# Side-chain replacements in a nanobody against HicA

The target was the bacterial protein HicA: MNNKHRKALATVFTDPVSGTVEWTAIEKLLIAADAEVVEGNGSRVRFVKDDEVETFHRPHPAKEAKRYQVRAARAFLERIGVRP

The starting binder was this 125-residue nanobody, with both chains numbered sequentially as shown: EVQLVESGGGLVQPGGSLTLSCAASGFDFEDLAVAWYRQAPGKKRELVAGISYDGGTYYMDSVKGRFTISRDNAKNSVYLQMNSLRAEDTAVYYCATSFERLVTNHFSAAAFDLWGQGTLVTVSS

Predicted structure:
């Protein structure tokens, strides 16, 4: 996990929930946390680790993750034991 | 009807060889990630080998150089060639696949949608 991942992790855990973090930063963070990435139809993607599963739809055409997606990413990271 | 059927298990002496087969029916196995897992009595199920959608292979350290995973699209099957078998290889062997593409190739058990029933391999003198 590098400095960009640690910055993204800090941002994901910031209150109030960020509306400006880019989805690709979240996706790279989850990959750096050793989650398996499973590609679905269209924008659908699953992340899997330690029997934990979280499903997202990549934002389009916007680059920024929706706030509910940031909350879901935080919850998933907490379930797999990853905190800032 | 969608299923995976493992075959090729049996009793073999240490140093022996077996070929396990995983045949898919009711769907196309081509370009799907496939893993072999095994479970010995009283132990957790563990990843043995995997083959990714693009043909890349993975092996657990204890089987590297002894086991080979391969795909035969014409037979809609995946194989595990097991050579130089040891007592610790005794387990029920399962094949598993996902209908969606695994990109990172961890072959995590929770990523797989379909599992076979298993085939028993016993390595005993």
């Amino acid at each position: 996990m590098n400095n960009k991942h640690r910055k993204a992790l800090a941002t994901v855990f910031t209150d109030p929930v960020s509306g400006t973090v880019e989805w690709t930063a979240i996706e790279k963070l989850l990959i750096a946390a050793d989650a398996e990435v499973v590609e679905g139809n269209g924008s659908r993607v699953r992340f899997v680790k330690d029997d934990e599963v979280e499903t997202f739809h990549r934002p389009h055409p916007a680059k920024e993750a929706k706030r509910y997606q940031v909350r879901a990413a935080r919850a998933f990271l907490e379930r797999i034991g990853v905190r800032p | 009807e969608v299923q995976l059927v493992e075959s090729g298990g049996g009793l073999v002496q240490p140093g022996g060889s077996l070929t396990l087969s995983c045949a898919a029916s009711g769907f196309d196995f081509e370009d799907l990630a496939v893993a072999w897992y095994r479970q010995a009595p009283g132990k957790k199920r563990e990843l043995v080998a995997g083959i990714s959608y693009d043909g890349g292979t993975y092996y657990m350290d204890s089987v590297k150089g002894r086991f080979t995973i391969s795909r035969d699209n014409a037979k809609n099957s995946v194989y595990l060639q097991m050579n130089s078998l040891r007592a610790e290889d005794t387990a029920v062997y399962y094949c598993a696949t996902s209908f969606e593409r695994l990109v990172t190739n961890h072959f995590s058990a929770a990523a797989f949608d379909l599992w076979g029933q298993g085939t028993l391999v016993t390595v005993s003198s």

The site centred on the HicA strand from E36 to N41, with the target's R44, R46 and V48 nearby and its D34, D50 and D51 in adjoining loops. The nanobody met this surface with CDR3. All structures here were computed, and each replacement's effect was inferred from the predicted interface rather than measured. Each variant was compared with the baseline, meaning the best design up to that point, initially the starting sequence.

## CDR3 along the target strand

L102F enlarged a leucine that rested against the target's E36 and V38. It was predicted to weaken binding greatly, and no reliable bound arrangement emerged. A rigid aromatic ring may have been a poor fit where the smaller leucine lay across the strand.

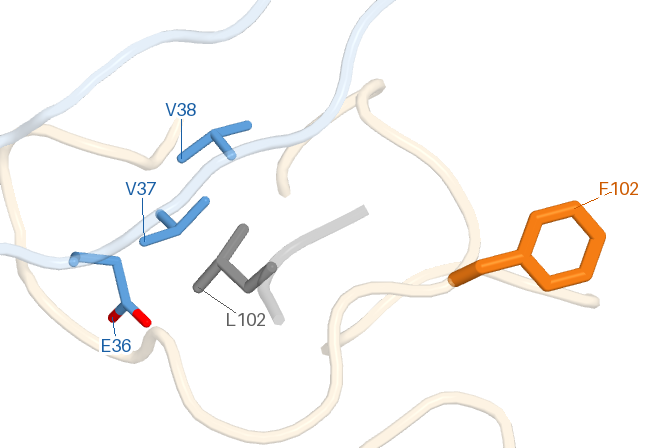
L102F is overlaid on the baseline pose, with the old side chain gray, the new one orange and target E36, V37 and V38 blue. Here and below, any dashes link polar atoms that lie close in one sampled model; only those that persist from model to model count as bonds in the text.

A111Y replaced an alanine that only grazed HicA's E36, V38, R46 and V48. Predicted binding fell sharply, leaving the tyrosine's contacts uncertain. The alanine's light contacts may have marked a narrow gap with no room for a ring.

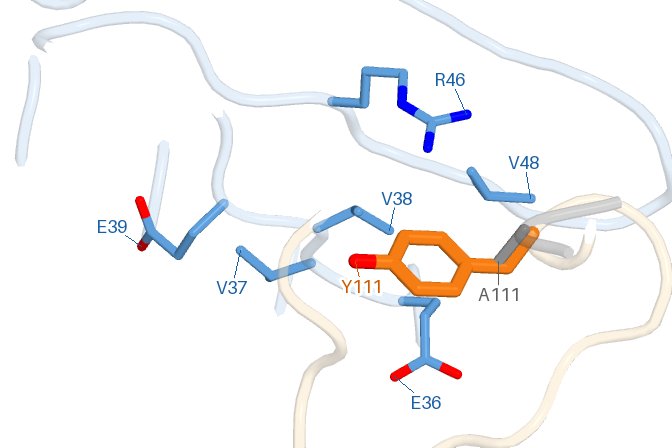
A111Y is overlaid on the baseline pose near target E36, V38, R46 and V48.

E100T/V103F/H106Y changed three contact residues. E100 formed salt bridges with target R44 and R46 and lay against target V38 and G40. V103 paired its backbone with target V37 and touched both that residue and target E39, while H106 leaned on target E36 and hydrogen-bonded to it through the backbone. Modelled binding was much weaker, with no dependable pose. Losing the salt bridges was a plausible cause, though either new ring could have contributed.

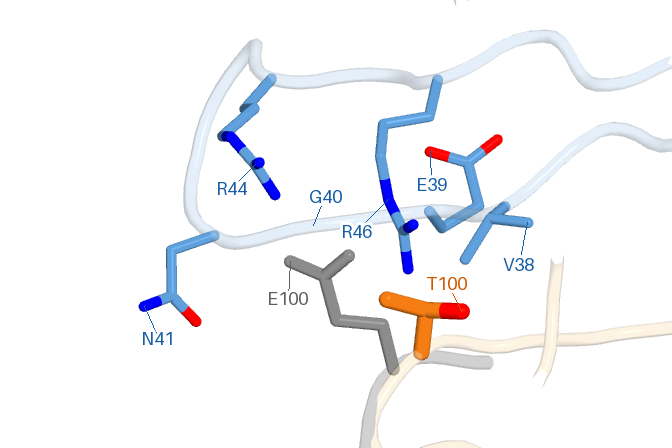
E100T is overlaid on the baseline pose near target V38, G40, R44 and R46.

E100Y/R101Q/T104R changed the same glutamate, along with R101, whose backbone paired with target E39, and T104, which hydrogen-bonded to target E36 and the backbone of target V37. The combination was predicted to weaken binding severely, and the complex became uncertain. It removed both an acid and a small hydrogen-bonding side chain, so the cost could not be assigned to one position.

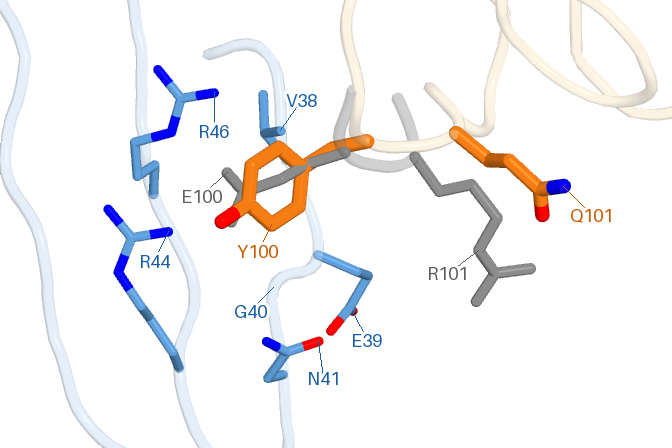
E100Y and R101Q are overlaid on the baseline pose near target E39, R44 and R46.

V103M/T104V/S108D altered the two residues lying on target V37, plus a serine whose backbone bonded to target E36. Computed binding weakened greatly, and the nanobody could not be placed reliably. Valine keeps threonine's shape but lacks its hydroxyl, and aspartate adds negative charge near a target acid. Either might have mattered, as might the longer methionine.

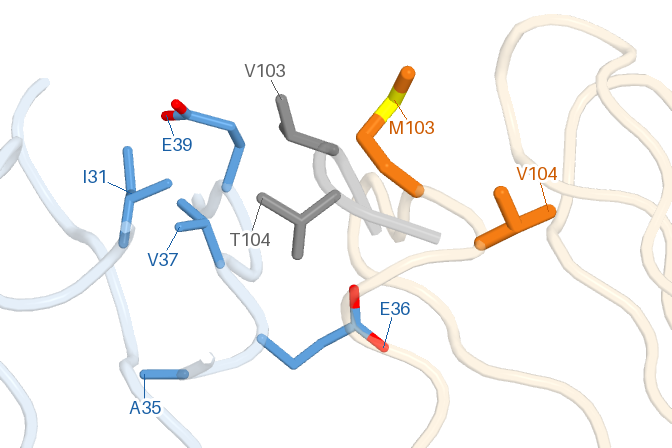
T104V and V103M are overlaid on the baseline pose near target E36, V37 and E39.

## Around target E36 and R46

T104E changed only the threonine that linked target E36 and V37. This was enough to weaken predicted binding drastically and leave the pose unresolved. Glutamate probably could not reproduce the hydroxyl's short-range hydrogen bonds, and its charge would be expected to repel the target's E36.

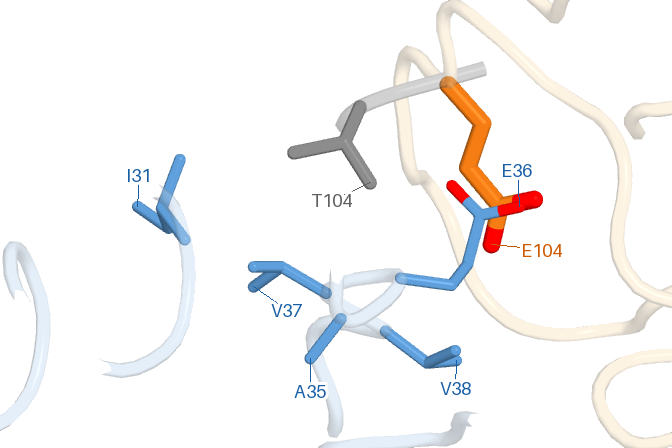
T104E is overlaid on the baseline pose near target A35, E36 and V37.

A110Y replaced an alanine in faint contact with HicA's R46, V48 and D51. The prediction was for much weaker binding, without a trustworthy complex to inspect. Crowding against the target, or distortion of CDR3, seemed a reasonable explanation.

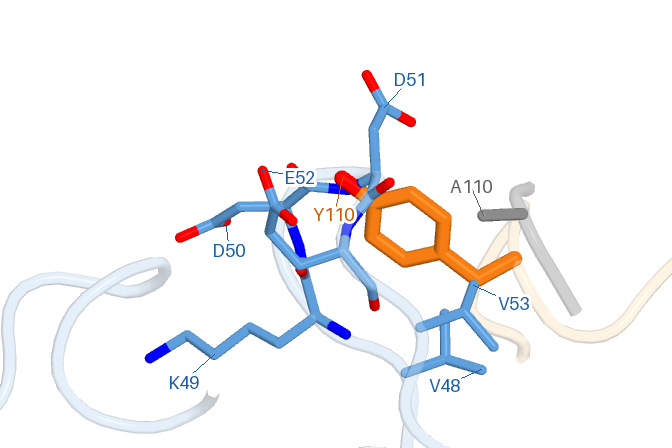
A110Y is overlaid on the baseline pose near target V48, D50, D51 and V53.

V103H/T104Y/F107Y put rings at both positions on target V37 and added a hydroxyl to F107, whose backbone bonded to target E36. Binding was predicted to weaken greatly, and no new contacts could be established. This fitted a need for threonine at 104, although the other replacements were not tested separately.

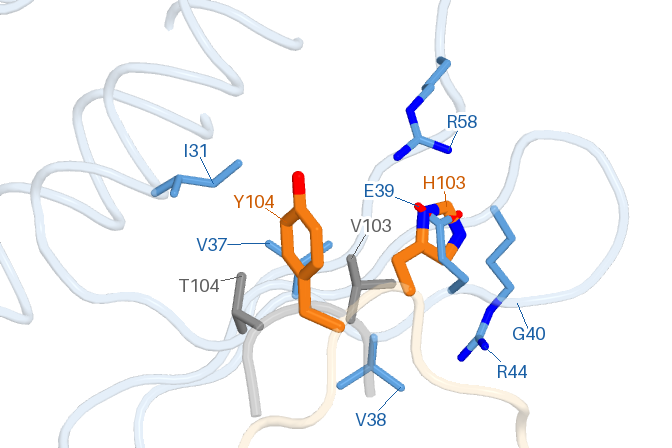
T104Y and V103H are overlaid on the baseline pose near target V37, V38 and E39.

D113I exchanged an aspartate, salt-bridged to target R46, for a hydrophobic residue. It was predicted to weaken binding, though less severely than the preceding variants. The pose was uncertain, but isoleucine's inability to pair with the arginine's charge was the likely cost.

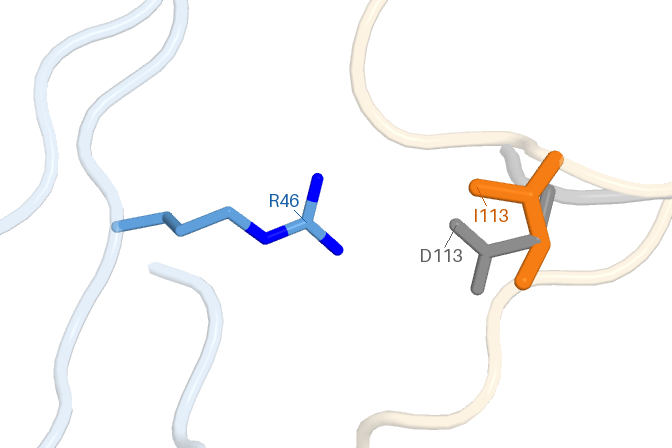
D113I is overlaid on the baseline pose near target R46.

R101H changed the residue that shared a main-chain hydrogen bond with target E39. Modelled binding dropped steeply, with no convincing placement of the nanobody. Histidine could in principle make the same bond, so the contacts did not explain this result.

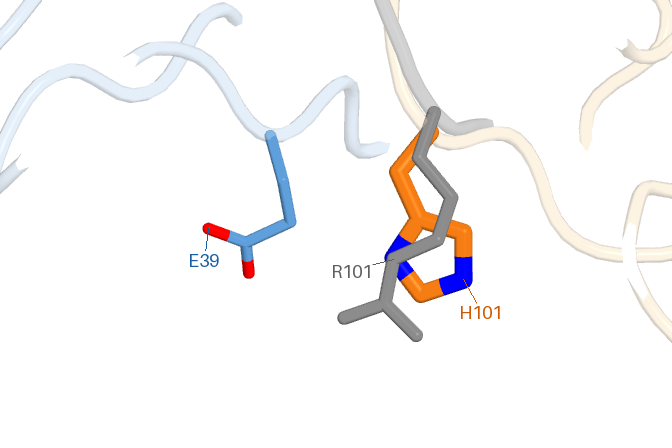
R101H is overlaid on the baseline pose near target E39.

## The surface around target V38 and V48

S52A/S98L/S108N replaced three binder serines. S52 in CDR2 had no consistent target contact, S98 brushed target V38 and R46, and S108 bonded through its backbone to target E36. Together they were predicted to strengthen binding, and this variant became the baseline.

L98 now packed against target V38, while N108 kept the backbone bond and reached target V48. Elsewhere, L102 lost its packing on target V38, and T104 lost its backbone bond to target E36. Better coverage of the two target valines may have outweighed those losses, but no single replacement could be credited.

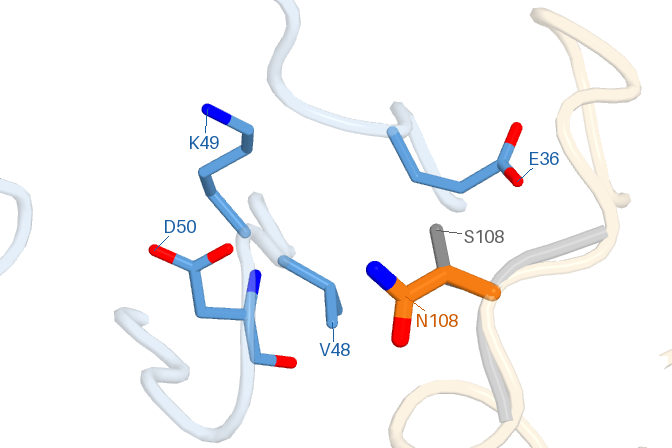
S108N is shown with target E36, V48, K49 and D50.

L102S/N108S/A111T shortened the leucine on target E36, reverted the asparagine on target V48, and enlarged A111, whose backbone now bonded to target R46. Predicted binding was far weaker than the new baseline's, and the arrangement was unreliable. Lost packing at 102 or 108 and crowding at 111 were all possible reasons.

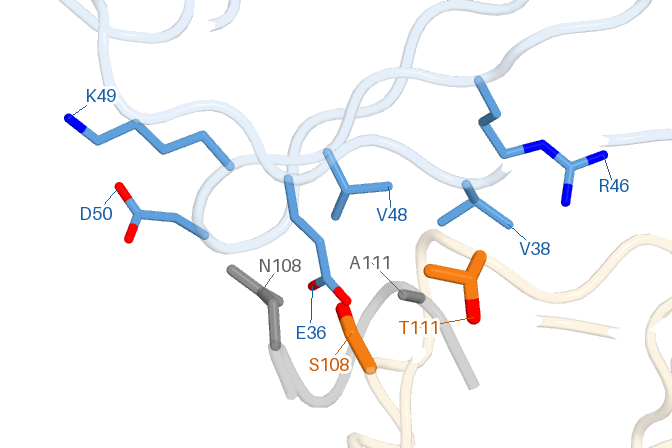
A111T and N108S are shown with target E36, R46, V48 and D50.

V103Y/N105R/A110Y enlarged the valine on target V37 and E39, an asparagine whose backbone bonded to target E36, and the alanine skimming the surface around target V48. This was predicted to weaken binding markedly, with no credible pose. A110Y had already been costly alone, so the result said little about the other two.

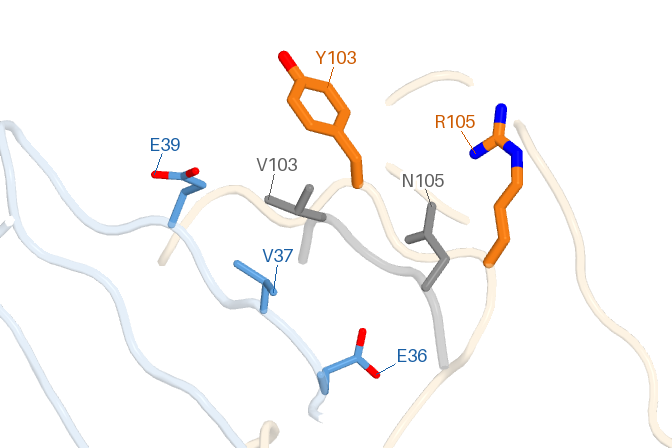
V103Y and N105R are overlaid on the baseline pose near target E36, V37 and E39.

L98Q/H106E/D113W changed the residues contacting target V38, E36 and R46, respectively. Computed binding weakened sharply, and the new contacts remained unknown. Plausible contributors were a polar group against valine, an acid beside another acid, and the missing salt bridge.

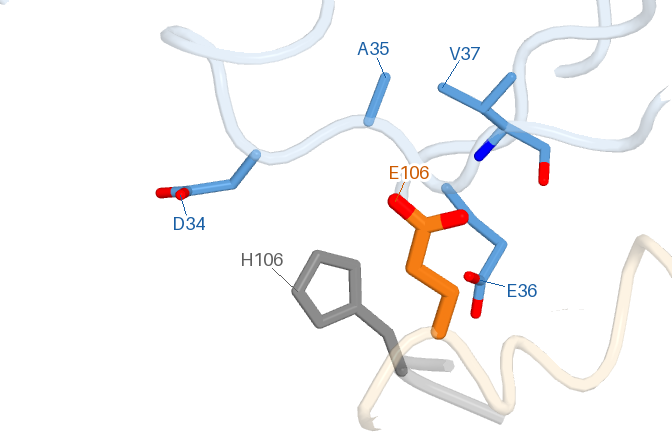
H106E is overlaid on the baseline pose near target D34 and E36.

## CDR1 and the CDR3 contact face

D28T replaced an aspartate in the binder's CDR1 that had no persistent contact with HicA. It was predicted to strengthen binding greatly and was carried into the baseline. The threonine made no steady contact either, so direct interactions did not explain the gain. An effect on loop shape or overall charge was possible.

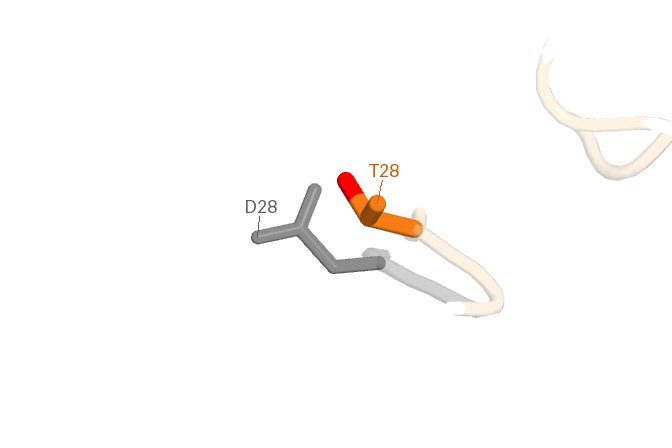
D28T is shown with no target residue close enough to draw.

L98G removed the side chain resting on target V38. A large loss of predicted binding followed, along with any reliable pose. This suggested that the leucine's packing mattered, although glycine could also have loosened the base of CDR3.

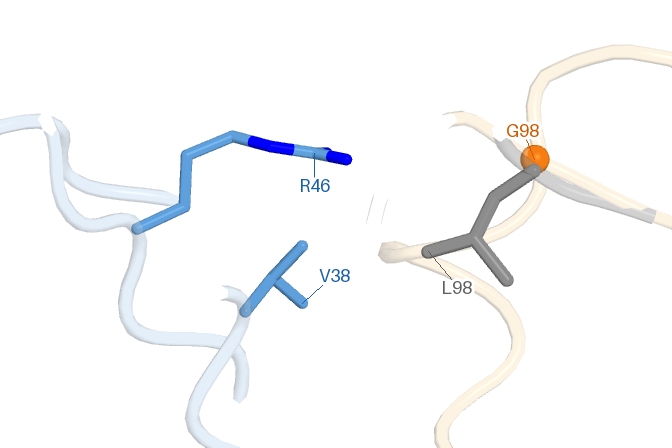
L98G is overlaid on the baseline pose near target V38 and R46.

E100K reversed the charge of the residue bridging target R44 and R46. Binding was predicted to weaken severely, and the modelled complex was too uncertain to interpret. Lysine presumably exchanged attraction to the arginines for repulsion, consistent with the earlier variants that lacked this acid.

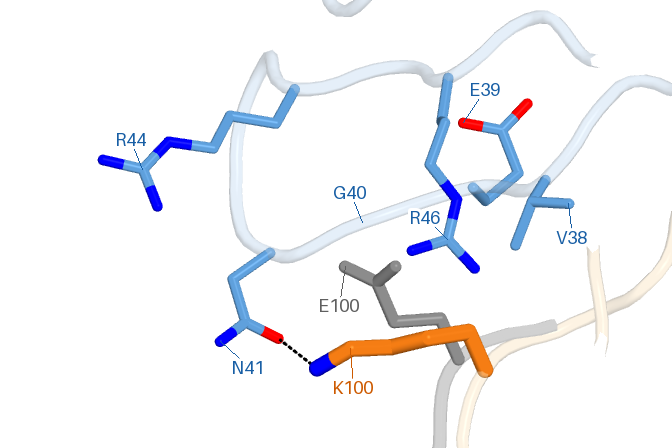
E100K is shown with target V38, G40, R44 and R46.

H106R/A110G/A111V changed the histidine on target E36, the lightly touching A110, and A111, which by then packed against target V48. The set was predicted to weaken binding and was not kept.

R106 retained the contacts with target E36, packed against and salt-bridged to target D34, and bonded to the backbone of target I31. V111 touched target E36, V38 and V48, G110 stayed peripheral, and T104 gained packing on target E36. However, N108 lost both its packing on target V48 and a hydrogen bond it had acquired to the backbone of target D50. The loop may have shifted at N108's expense, costing more than the added contacts returned.

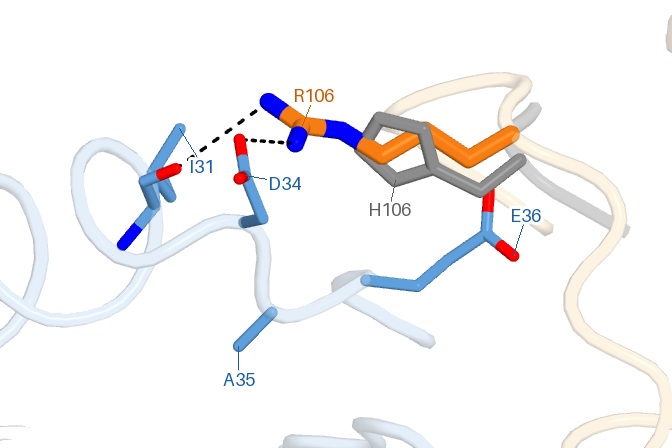
H106R is shown with target I31, D34, A35 and E36.

L32R put a positive charge at a binder CDR1 position with no stable target contact. It was predicted to strengthen binding and joined the baseline. The arginine also lacked a steady partner, leaving the gain unexplained by contacts. Like D28T, it made the nanobody more positive, which might have suited a site rich in acids.

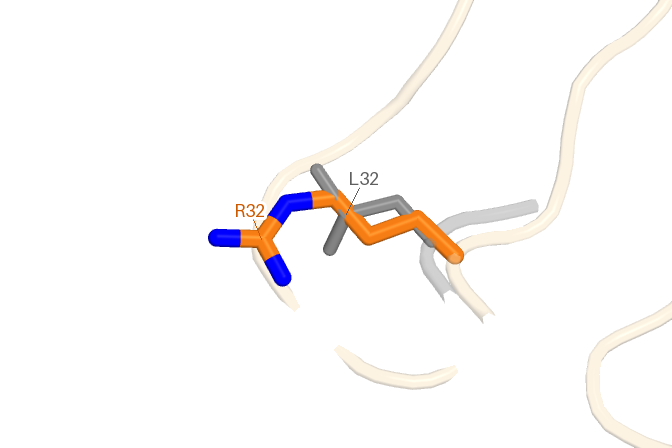
L32R is shown with no target residue near enough to draw.

## The whole interface

The best design overall carried D28T/L32R/S52A/S98L/S108N and was predicted to bind far more strongly than the start. Its sequence was: EVQLVESGGGLVQPGGSLTLSCAASGFTFEDRAVAWYRQAPGKKRELVAGIAYDGGTYYMDSVKGRFTISRDNAKNSVYLQMNSLRAEDTAVYYCATLFERLVTNHFNAAAFDLWGQGTLVTVSS

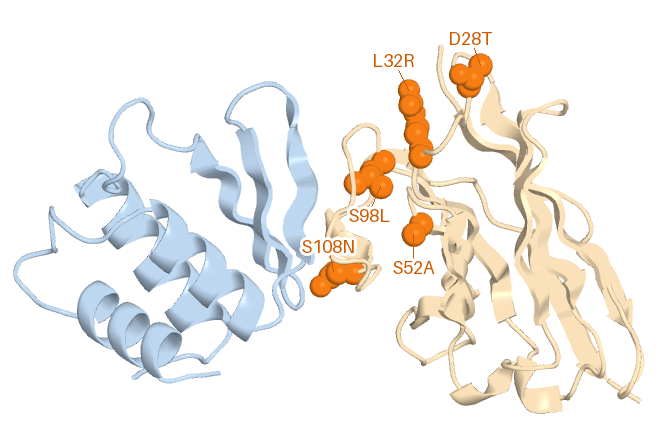
The final complex is shown with HicA pale blue, the nanobody pale orange and the side chains that differ from the start as orange spheres.

The predictions favored a CDR3 that paired with HicA's strand, using the backbones of R101 and V103 against target E39 and V37, and that offered backbone hydrogen bonds from positions 105 to 108 to target E36. Threonine suited 104, where it linked target E36 and V37. Acids at 100 and 113 complemented the target's arginines, leucines at 98 and 102 covered target V38 and E36, and asparagine at 108 reached target V48 and D50. Away from the contact face, threonine at binder position 28 and arginine at 32 were preferred, for reasons that remained uncertain.

The predictions argued against removing either CDR3 acid, putting an acid at 104, stripping 98 to glycine, or placing aromatic rings at 102, 110 or 111. They also favored keeping arginine over histidine at 101 and retaining the small alanines at 110 and 111, where light contact did not appear to mean spare room.